The target is ribosomal RNA large subunit methyltransferase H from Alphaproteobacteria. Its site is a mostly helical surface where hydrophobic side chains lie among charged ones. The binder, a 68-residue miniprotein, meets it with two helices and their connecting loop. All structures and binding effects described here come from computational prediction, not from experiment.

Target sequence: MKIIIFAFGSFNNSPYKIIFEEFIKRITFKIELRELKLKNANNLNSDLLKQKECEIILNNIKKDDVIIALDEKGKQLDSVEFSKIINNYRINCSRDIIFILGGADGLDQMIIKRANLVMSLSKMTLPHLMARIVLIEQIYRAQTIINNHPYHRV

Starting binder, the first lead: GAEEMLRLARSVHDGPAGGALTLSDRIDLLRYVVRYLEAPDDPAERRRQERQVRRIRRRAERRLRAAQ

Predicted structure:
Amino acid sequence: MKIIIFAFGSFNNSPYKIIFEEFIKRITFKIELRELKLKNANNLNSDLLKQKECEIILNNIKKDDVIIALDEKGKQLDSVEFSKIINNYRINCSRDIIFILGGADGLDQMIIKRANLVMSLSKMTLPHLMARIVLIEQIYRAQTIINNHPYHRV
Amino acid sequence: GAEEMLRLARSVHDGPAGGALTLSDRIDLLRYVVRYLEAPDDPAERRRQERQVRRIRRRAERRLRAAQ
């Protein structure tokens, strides 16, 4: 089982990349970030941008992959609930778990419909690079809960 | 510098009171580290962000003691 994060755009040399990599070092699950690229995005309206992002996402997933879509209207989970969901997929199947971060305008309904879970990181809108490091931090916390690590005691 | 801030942030995040950090605290902690790293030539801004990280630590420590 591998955890894969799909996100559009690059960290470039931002400080967000440094923080993301600090969490990657501490996560023992097989995990990777795939920075997906969308050509000519500057000229697309919201609906067309979401459709093009959806096409790229669907071309990069397999039928049996577990899809967790991140959307502002998704279910809000506490860290214990999230850790149980991750652990259940880890124990009960050998499929990859793919977290999908949409672009600024959210995710196309086809992705939402395909997703095994639609969740929200925060009630507040997060800048897209910030969303990545919040997600990786929550995955790390889920690992510590699964392993009964003192990091998460409340 | 940058390495010192990352060590401080790790000590807050992974330390004894790390489990008492709320989600909001964890988001704020990450924001303060980013702001610090974005200001390599602004010592006053870096000191402000370091103080904010330390304030988060104190807040988490109070929660840990209150839960005992």

## Variant 1

Ala9→Tyr, His13→Glu and Ala17→Pro in the binder are together expected to reduce affinity. Neither alanine has a steady contact, but His13 lies against target Phe23, Glu137 and Tyr140 and hydrogen-bonds to target Arg26 and Glu137. The variant has no reliable docking. A carboxylate near Glu137 may be unfavorable, although its effect is not isolated.

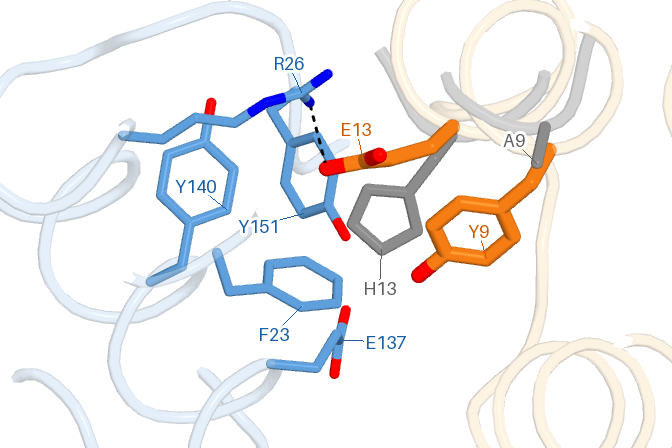
His13→Glu and Ala9→Tyr near target Phe23, Arg26, Glu137 and Tyr140, with old side chains gray, new ones orange and target residues blue. Only one of the repeated predictions is pictured each time, with dashes for its possible hydrogen bonds; the description keeps to bonds found in a majority of the models.

## Variant 2

Glu38→Lys is expected to reduce affinity. Glu38, on the binder's second helix, touches only target Pro15, yet reversing its charge leaves the binding mode uncertain. That contact does not explain the loss.

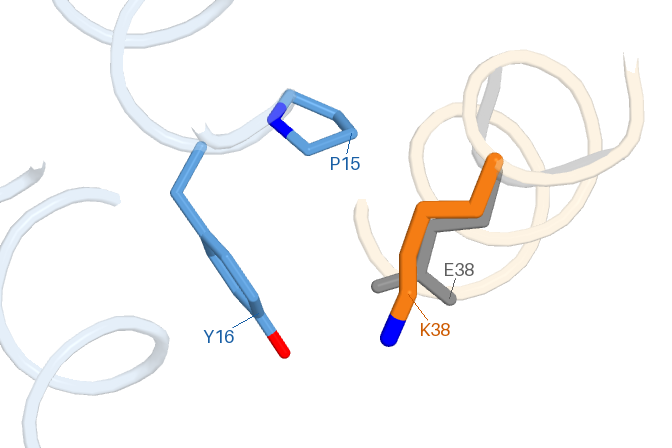
Glu38→Lys, overlaid on the earlier pose, beside target Pro15 and Tyr16.

## Variant 3

With Arg26→Thr, Leu30→Met and Arg31→Leu, affinity is expected to fall. Binder Arg26 forms a salt bridge with target Glu137, Leu30 nestles among target Phe23, Met130, Ile133, Val134 and Glu137, and Arg31 grazes target Leu126 and Met130. No dependable pose emerges, perhaps because the salt bridge is removed while the neighboring hydrophobic contact is reshaped.

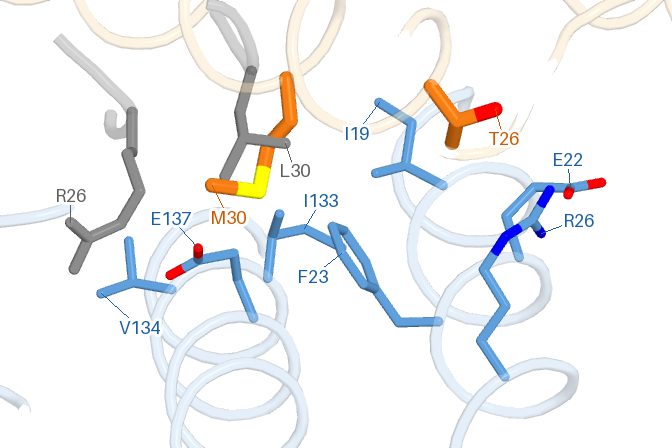
Leu30→Met and Arg26→Thr near target Phe23, Ile133, Val134 and Glu137.

## Variant 4

His13→Leu is expected to enhance affinity greatly, and becomes the current lead. Leucine keeps the contact with target Phe23 but gives up histidine's others, including both hydrogen bonds. Elsewhere on the first helix, Asp14 now rests against target Tyr140, and Leu6 shifts from target Ile18 to Glu22. A nonpolar side chain plausibly suits the phenyl ring better, and the lost hydrogen bonds may not have repaid the cost of shielding histidine from water.

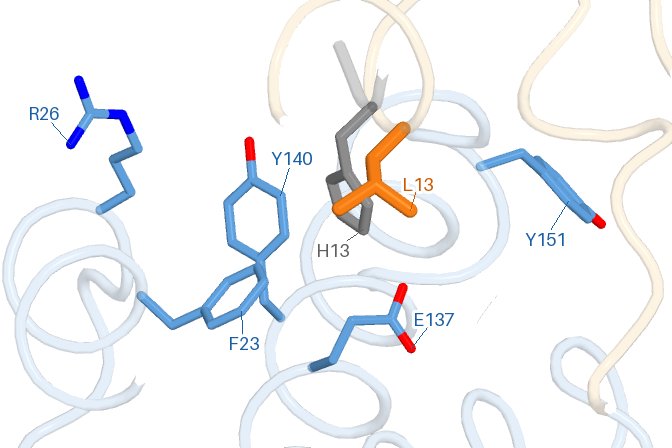
His13→Leu among target Phe23, Arg26, Glu137 and Tyr140.

## Variant 5

A large drop in affinity is expected from Asp14→Ile, Val34→Thr and Leu37→Ile. In the current lead, Asp14 hydrogen-bonds to target Tyr140, Val34 covers target Tyr16 and Ile19, and Leu37 meets target Pro15 and Ile19. The variant cannot be placed reliably. Isoleucine cannot make Asp14's side-chain hydrogen bond, and threonine brings a hydroxyl to a hydrophobic patch; either could contribute.

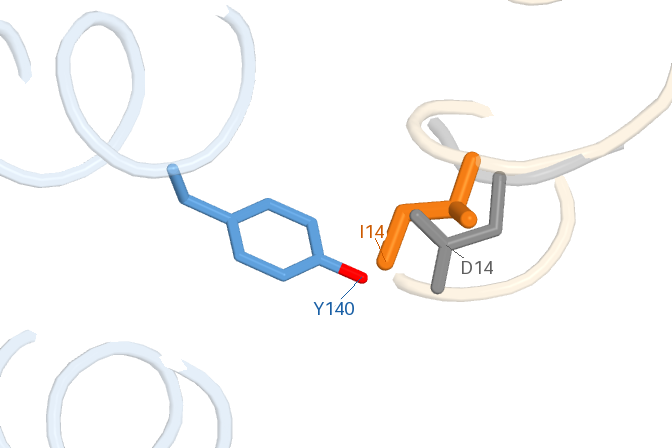
Asp14→Ile, overlaid on the earlier pose, next to target Tyr140.

## Variant 6

Arg31→Ala is expected to reduce affinity sharply. The arginine only brushes target Leu126 and Met130, yet without it the docking becomes uncertain. Such light contacts do not account for so large an effect.

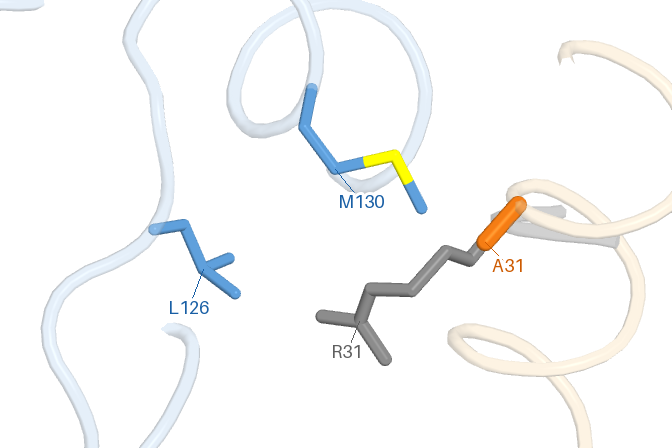
Arg31→Ala near target Leu126 and Met130.

## Variant 7

Together, Leu13→Thr, Arg26→Ile and Leu30→Phe are expected to reduce affinity substantially. They replace both leucines that touch target Phe23, one with a smaller polar residue and one with a bulkier ring, and remove the salt bridge to target Glu137. No trustworthy pose remains, and the three effects cannot be separated.

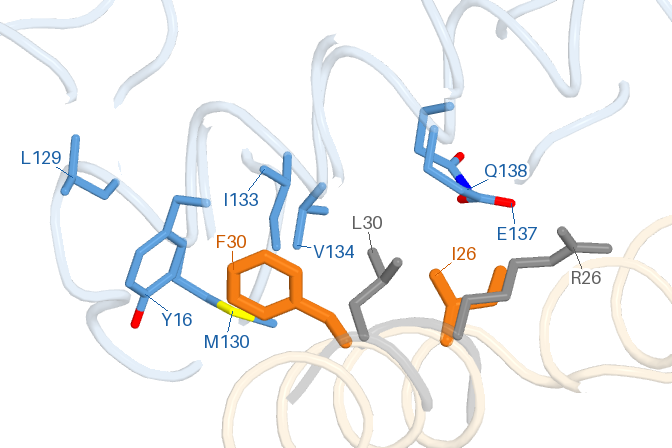
Leu30→Phe and Arg26→Ile, overlaid on the earlier pose, near target Ile133, Val134 and Glu137.

## Variant 8

Leu23→His is expected to reduce affinity. Binder Leu23, on the second helix, lies against target Gln138. Histidine keeps that contact and adds a hydrogen bond to the backbone of target Leu121, while binder Arg26 gains one to target Ser79. The added bonds do not explain the decline, though the cost of stripping water from histidine might outweigh them.

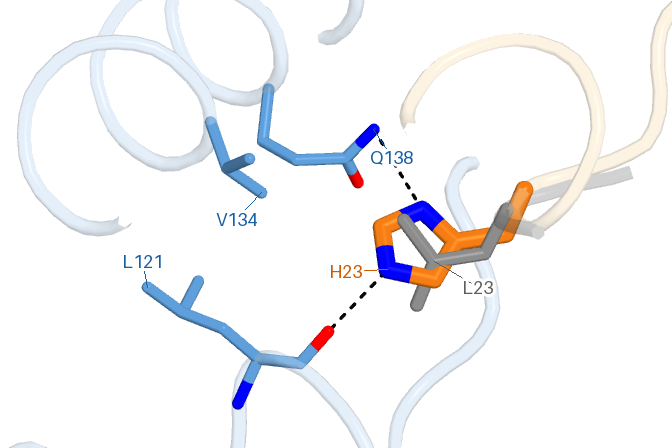
Leu23→His beside target Leu121, Val134 and Gln138.

## Variant 9

For Leu13→Glu, affinity is expected to fall steeply. A carboxylate replaces the hydrocarbon facing target Phe23, and the binder no longer docks convincingly. A negative charge between an aromatic ring and the acidic target Glu137 is a likely cause, consistent with variant 1.

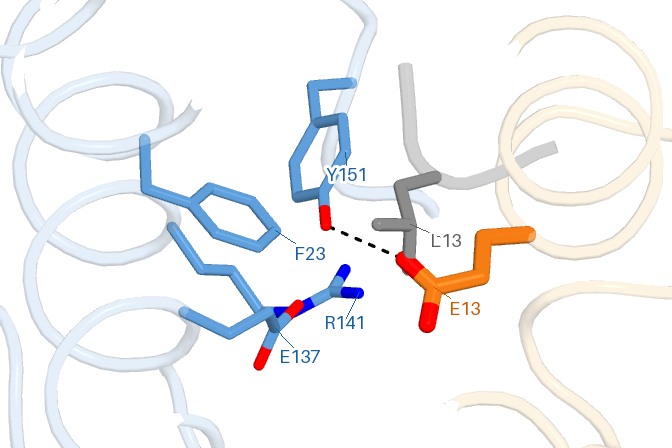
Leu13→Glu near target Phe23, Glu137 and Arg141.

## Variant 10

The combination of Leu13→Tyr, Arg31→Ile and Glu38→Met is expected to reduce affinity greatly. In the current lead, these positions touch target Phe23, the Leu126 and Met130 pair, and Pro15, respectively. The variant's pose is unresolved. Tyrosine may be too large for position 13, but losing Arg31 is already costly in variant 6.

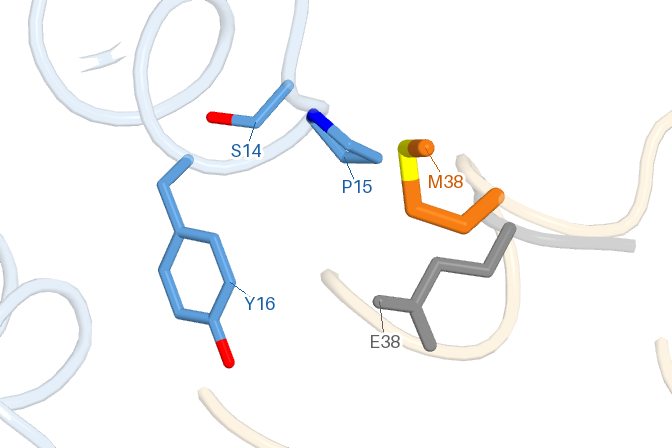
Glu38→Met, overlaid on the earlier pose, beside target Ser14, Pro15 and Tyr16.

## Variant 11

Much lower affinity is expected with Leu6→Met, Leu23→Trp and Ile27→Arg. The original residues rest on target Glu22, Gln138 and Val134, respectively, and no reliable arrangement is found for their replacements. Tryptophan may crowd the interface, and arginine puts a charge opposite the nonpolar Val134.

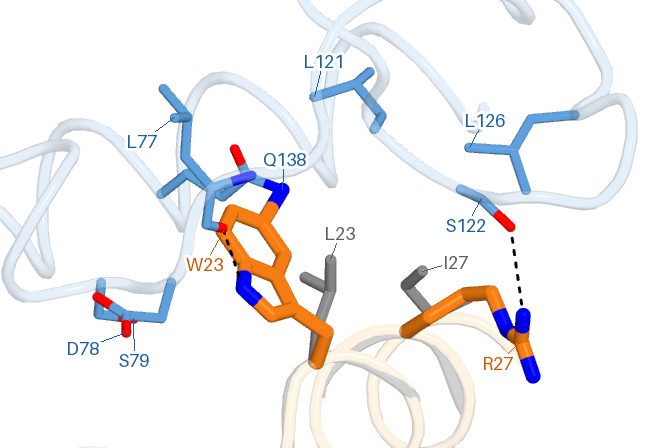
Leu23→Trp and Ile27→Arg near target Ser79, Leu121, Leu126 and Gln138.

## Variant 12

Leu6→Phe, Leu30→Tyr and Glu38→Arg are expected to reduce affinity considerably. Aromatic rings replace the leucines facing target Glu22 and the hydrophobic patch around Phe23, Ile133 and Val134, and the docking is uncertain. Tyrosine may overfill that patch, although the variant also repeats the charge reversal at binder position 38 seen in variant 2.

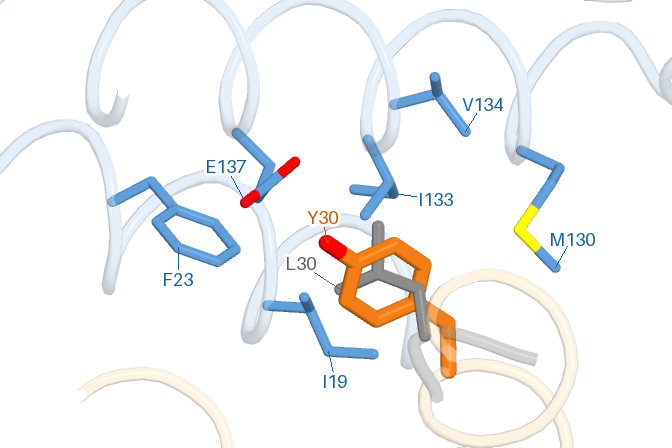
Leu30→Tyr among target Phe23, Met130, Ile133, Val134 and Glu137.

## Variant 13

Affinity is expected to drop sharply with Gly19→Asn, Ile27→Leu and Arg31→Lys. Gly19, in the binder's loop, grazes target Arg141; Ile27 meets target Val134; and Arg31 lightly touches target Leu126 and Met130. No well-supported pose is obtained, although two of the mutations are conservative. The loop may need glycine's flexibility, or the helix may need these exact side-chain shapes.

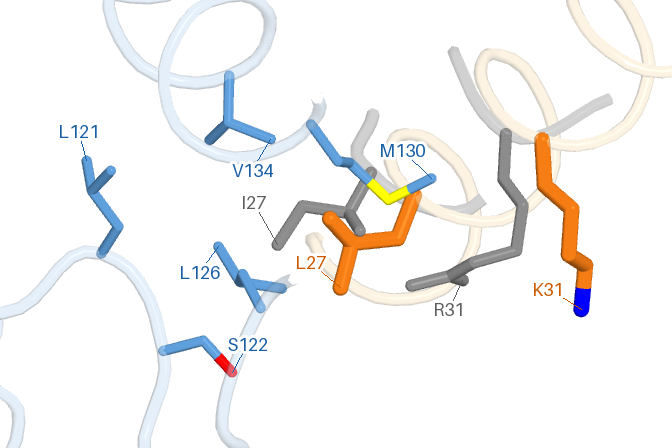
Ile27→Leu and Arg31→Lys near target Leu126, Met130 and Val134.

## Variant 14

Leu6→Val, Arg10→Glu and Val34→Ile are expected to reduce affinity by a wide margin. Leu6 touches target Glu22, Arg10 forms a salt bridge with it, and Val34 lies on target Tyr16 and Ile19. The variant lacks a dependable pose. Turning the salt bridge into a pair of like charges is a plausible cause, but is not tested alone.

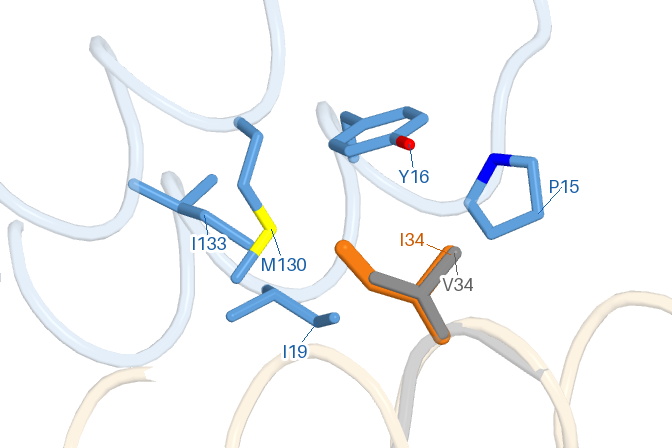
Val34→Ile, overlaid on the earlier pose, near target Tyr16, Ile19 and Met130.

## Variant 15

With Leu23→His, Leu30→Val and Val33→Arg, a large loss of affinity is expected. The histidine, facing target Gln138, is already unfavorable in variant 8, but here the docking itself becomes doubtful. Valine may underfill Leu30's place between target Phe23 and Val134, while arginine brings charge to Val33's contact with target Ile19.

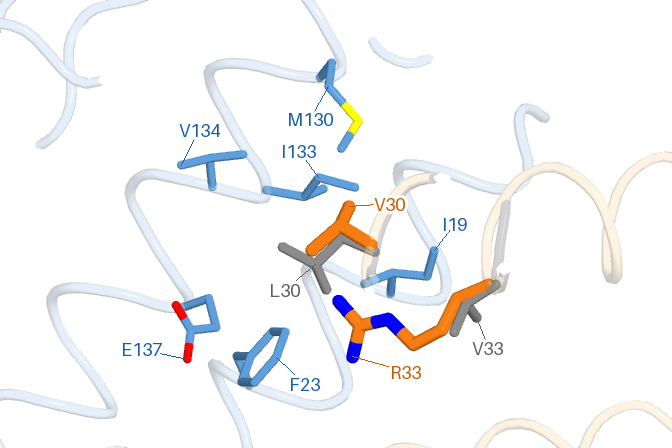
Leu30→Val and Val33→Arg, overlaid on the earlier pose, near target Ile19, Phe23 and Val134.

## Variant 16

Asp14→Gln, Leu37→Phe and Glu38→Leu are expected to reduce affinity strongly. Asp14 hydrogen-bonds to target Tyr140, Leu37 and Glu38 both touch target Pro15, and Leu37 also reaches Ile19. The variant has no credible placement. It removes two negative charges and adds bulk near Pro15, and which matters more is unclear.

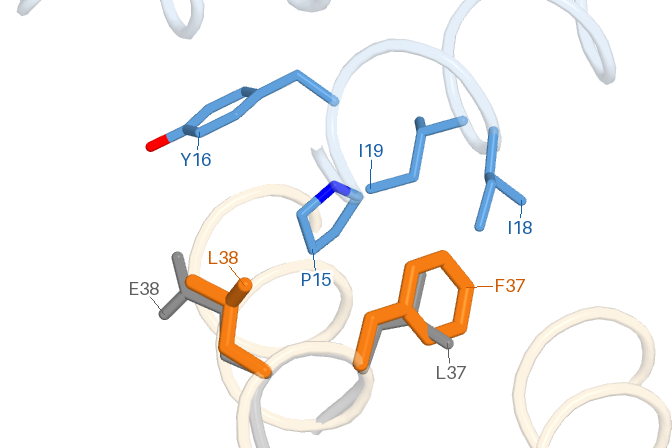
Leu37→Phe and Glu38→Leu, overlaid on the earlier pose, near target Pro15, Tyr16 and Ile19.

## Variant 17

Ala2→Arg, Ala9→Met and Ser11→Glu are expected to enhance affinity greatly, and this variant becomes the current lead. None of the original residues, all on the first helix, touches the target steadily. Arg2 now lies against target Ile18, Met9 spans target Ile19, Glu22 and Phe23, and Glu11 has no steady contact. Binder Leu6 regains target Ile18 and binder Arg26 hydrogen-bonds to target Ser79, while binder Leu23 loses target Gln138.

The flexible methionine plausibly fills space that alanine leaves empty, extending the interface without replacing a contact residue. No mutation is isolated, however, so the credit belongs to the set.

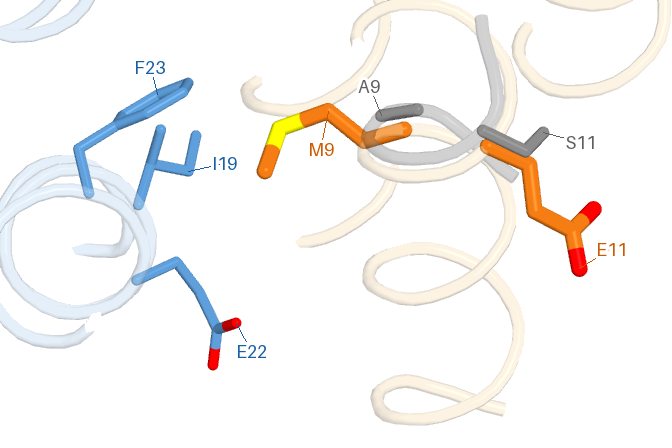
Ala9→Met and Ser11→Glu, with target Ile19, Glu22 and Phe23.

## What the predictions favor

Variant 17 is the best design overall, with a confidently modelled interface and much higher predicted affinity than the start. It carries Ala2→Arg, Ala9→Met, Ser11→Glu and His13→Leu.

Final binder: GREEMLRLMREVLDGPAGGALTLSDRIDLLRYVVRYLEAPDDPAERRRQERQVRRIRRRAERRLRAAQ

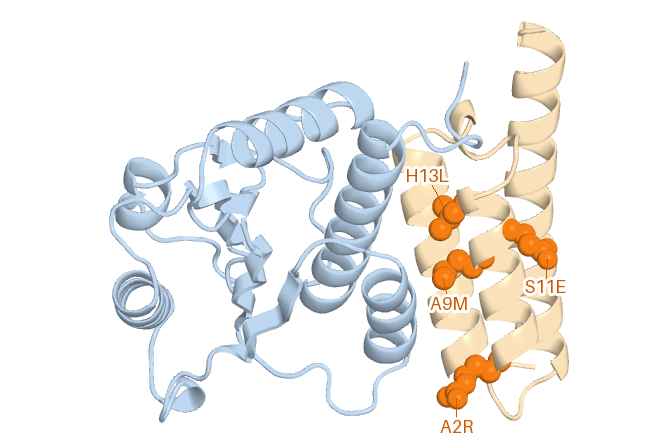
The final complex, with the target pale blue, the binder pale orange and side chains that differ from the start as orange spheres.

The predictions favor medium-sized nonpolar side chains over the target's hydrophobic surface. Binder Met9, Leu13 and Leu30 surround target Phe23, with leucine at position 13 the best-supported choice. Ile27 and Leu30 cover target Val134, while Val33, Val34 and Leu37 cover the patch formed by target Pro15, Tyr16 and Ile19. Arg2 and Leu6 extend the interface to target Ile18.

Around this core, the favored design pairs opposite charges: binder Arg10 with target Glu22, binder Arg26 with target Glu137, and binder Asp14 with target Arg26. Asp14 also hydrogen-bonds to target Tyr140. These residues are only ever replaced in combination, so their individual value is inferred.

Single mutations argue against glutamate at binder position 13, histidine at 13 or 23, alanine at 31 and lysine at 38. Combined mutations suggest, less firmly, avoiding resizing Leu30 or placing charges against target Ile19 and Val134. Overall, the predictions favor added nonpolar packing over added hydrogen bonds, with even lightly touching residues such as binder Arg31 kept in place.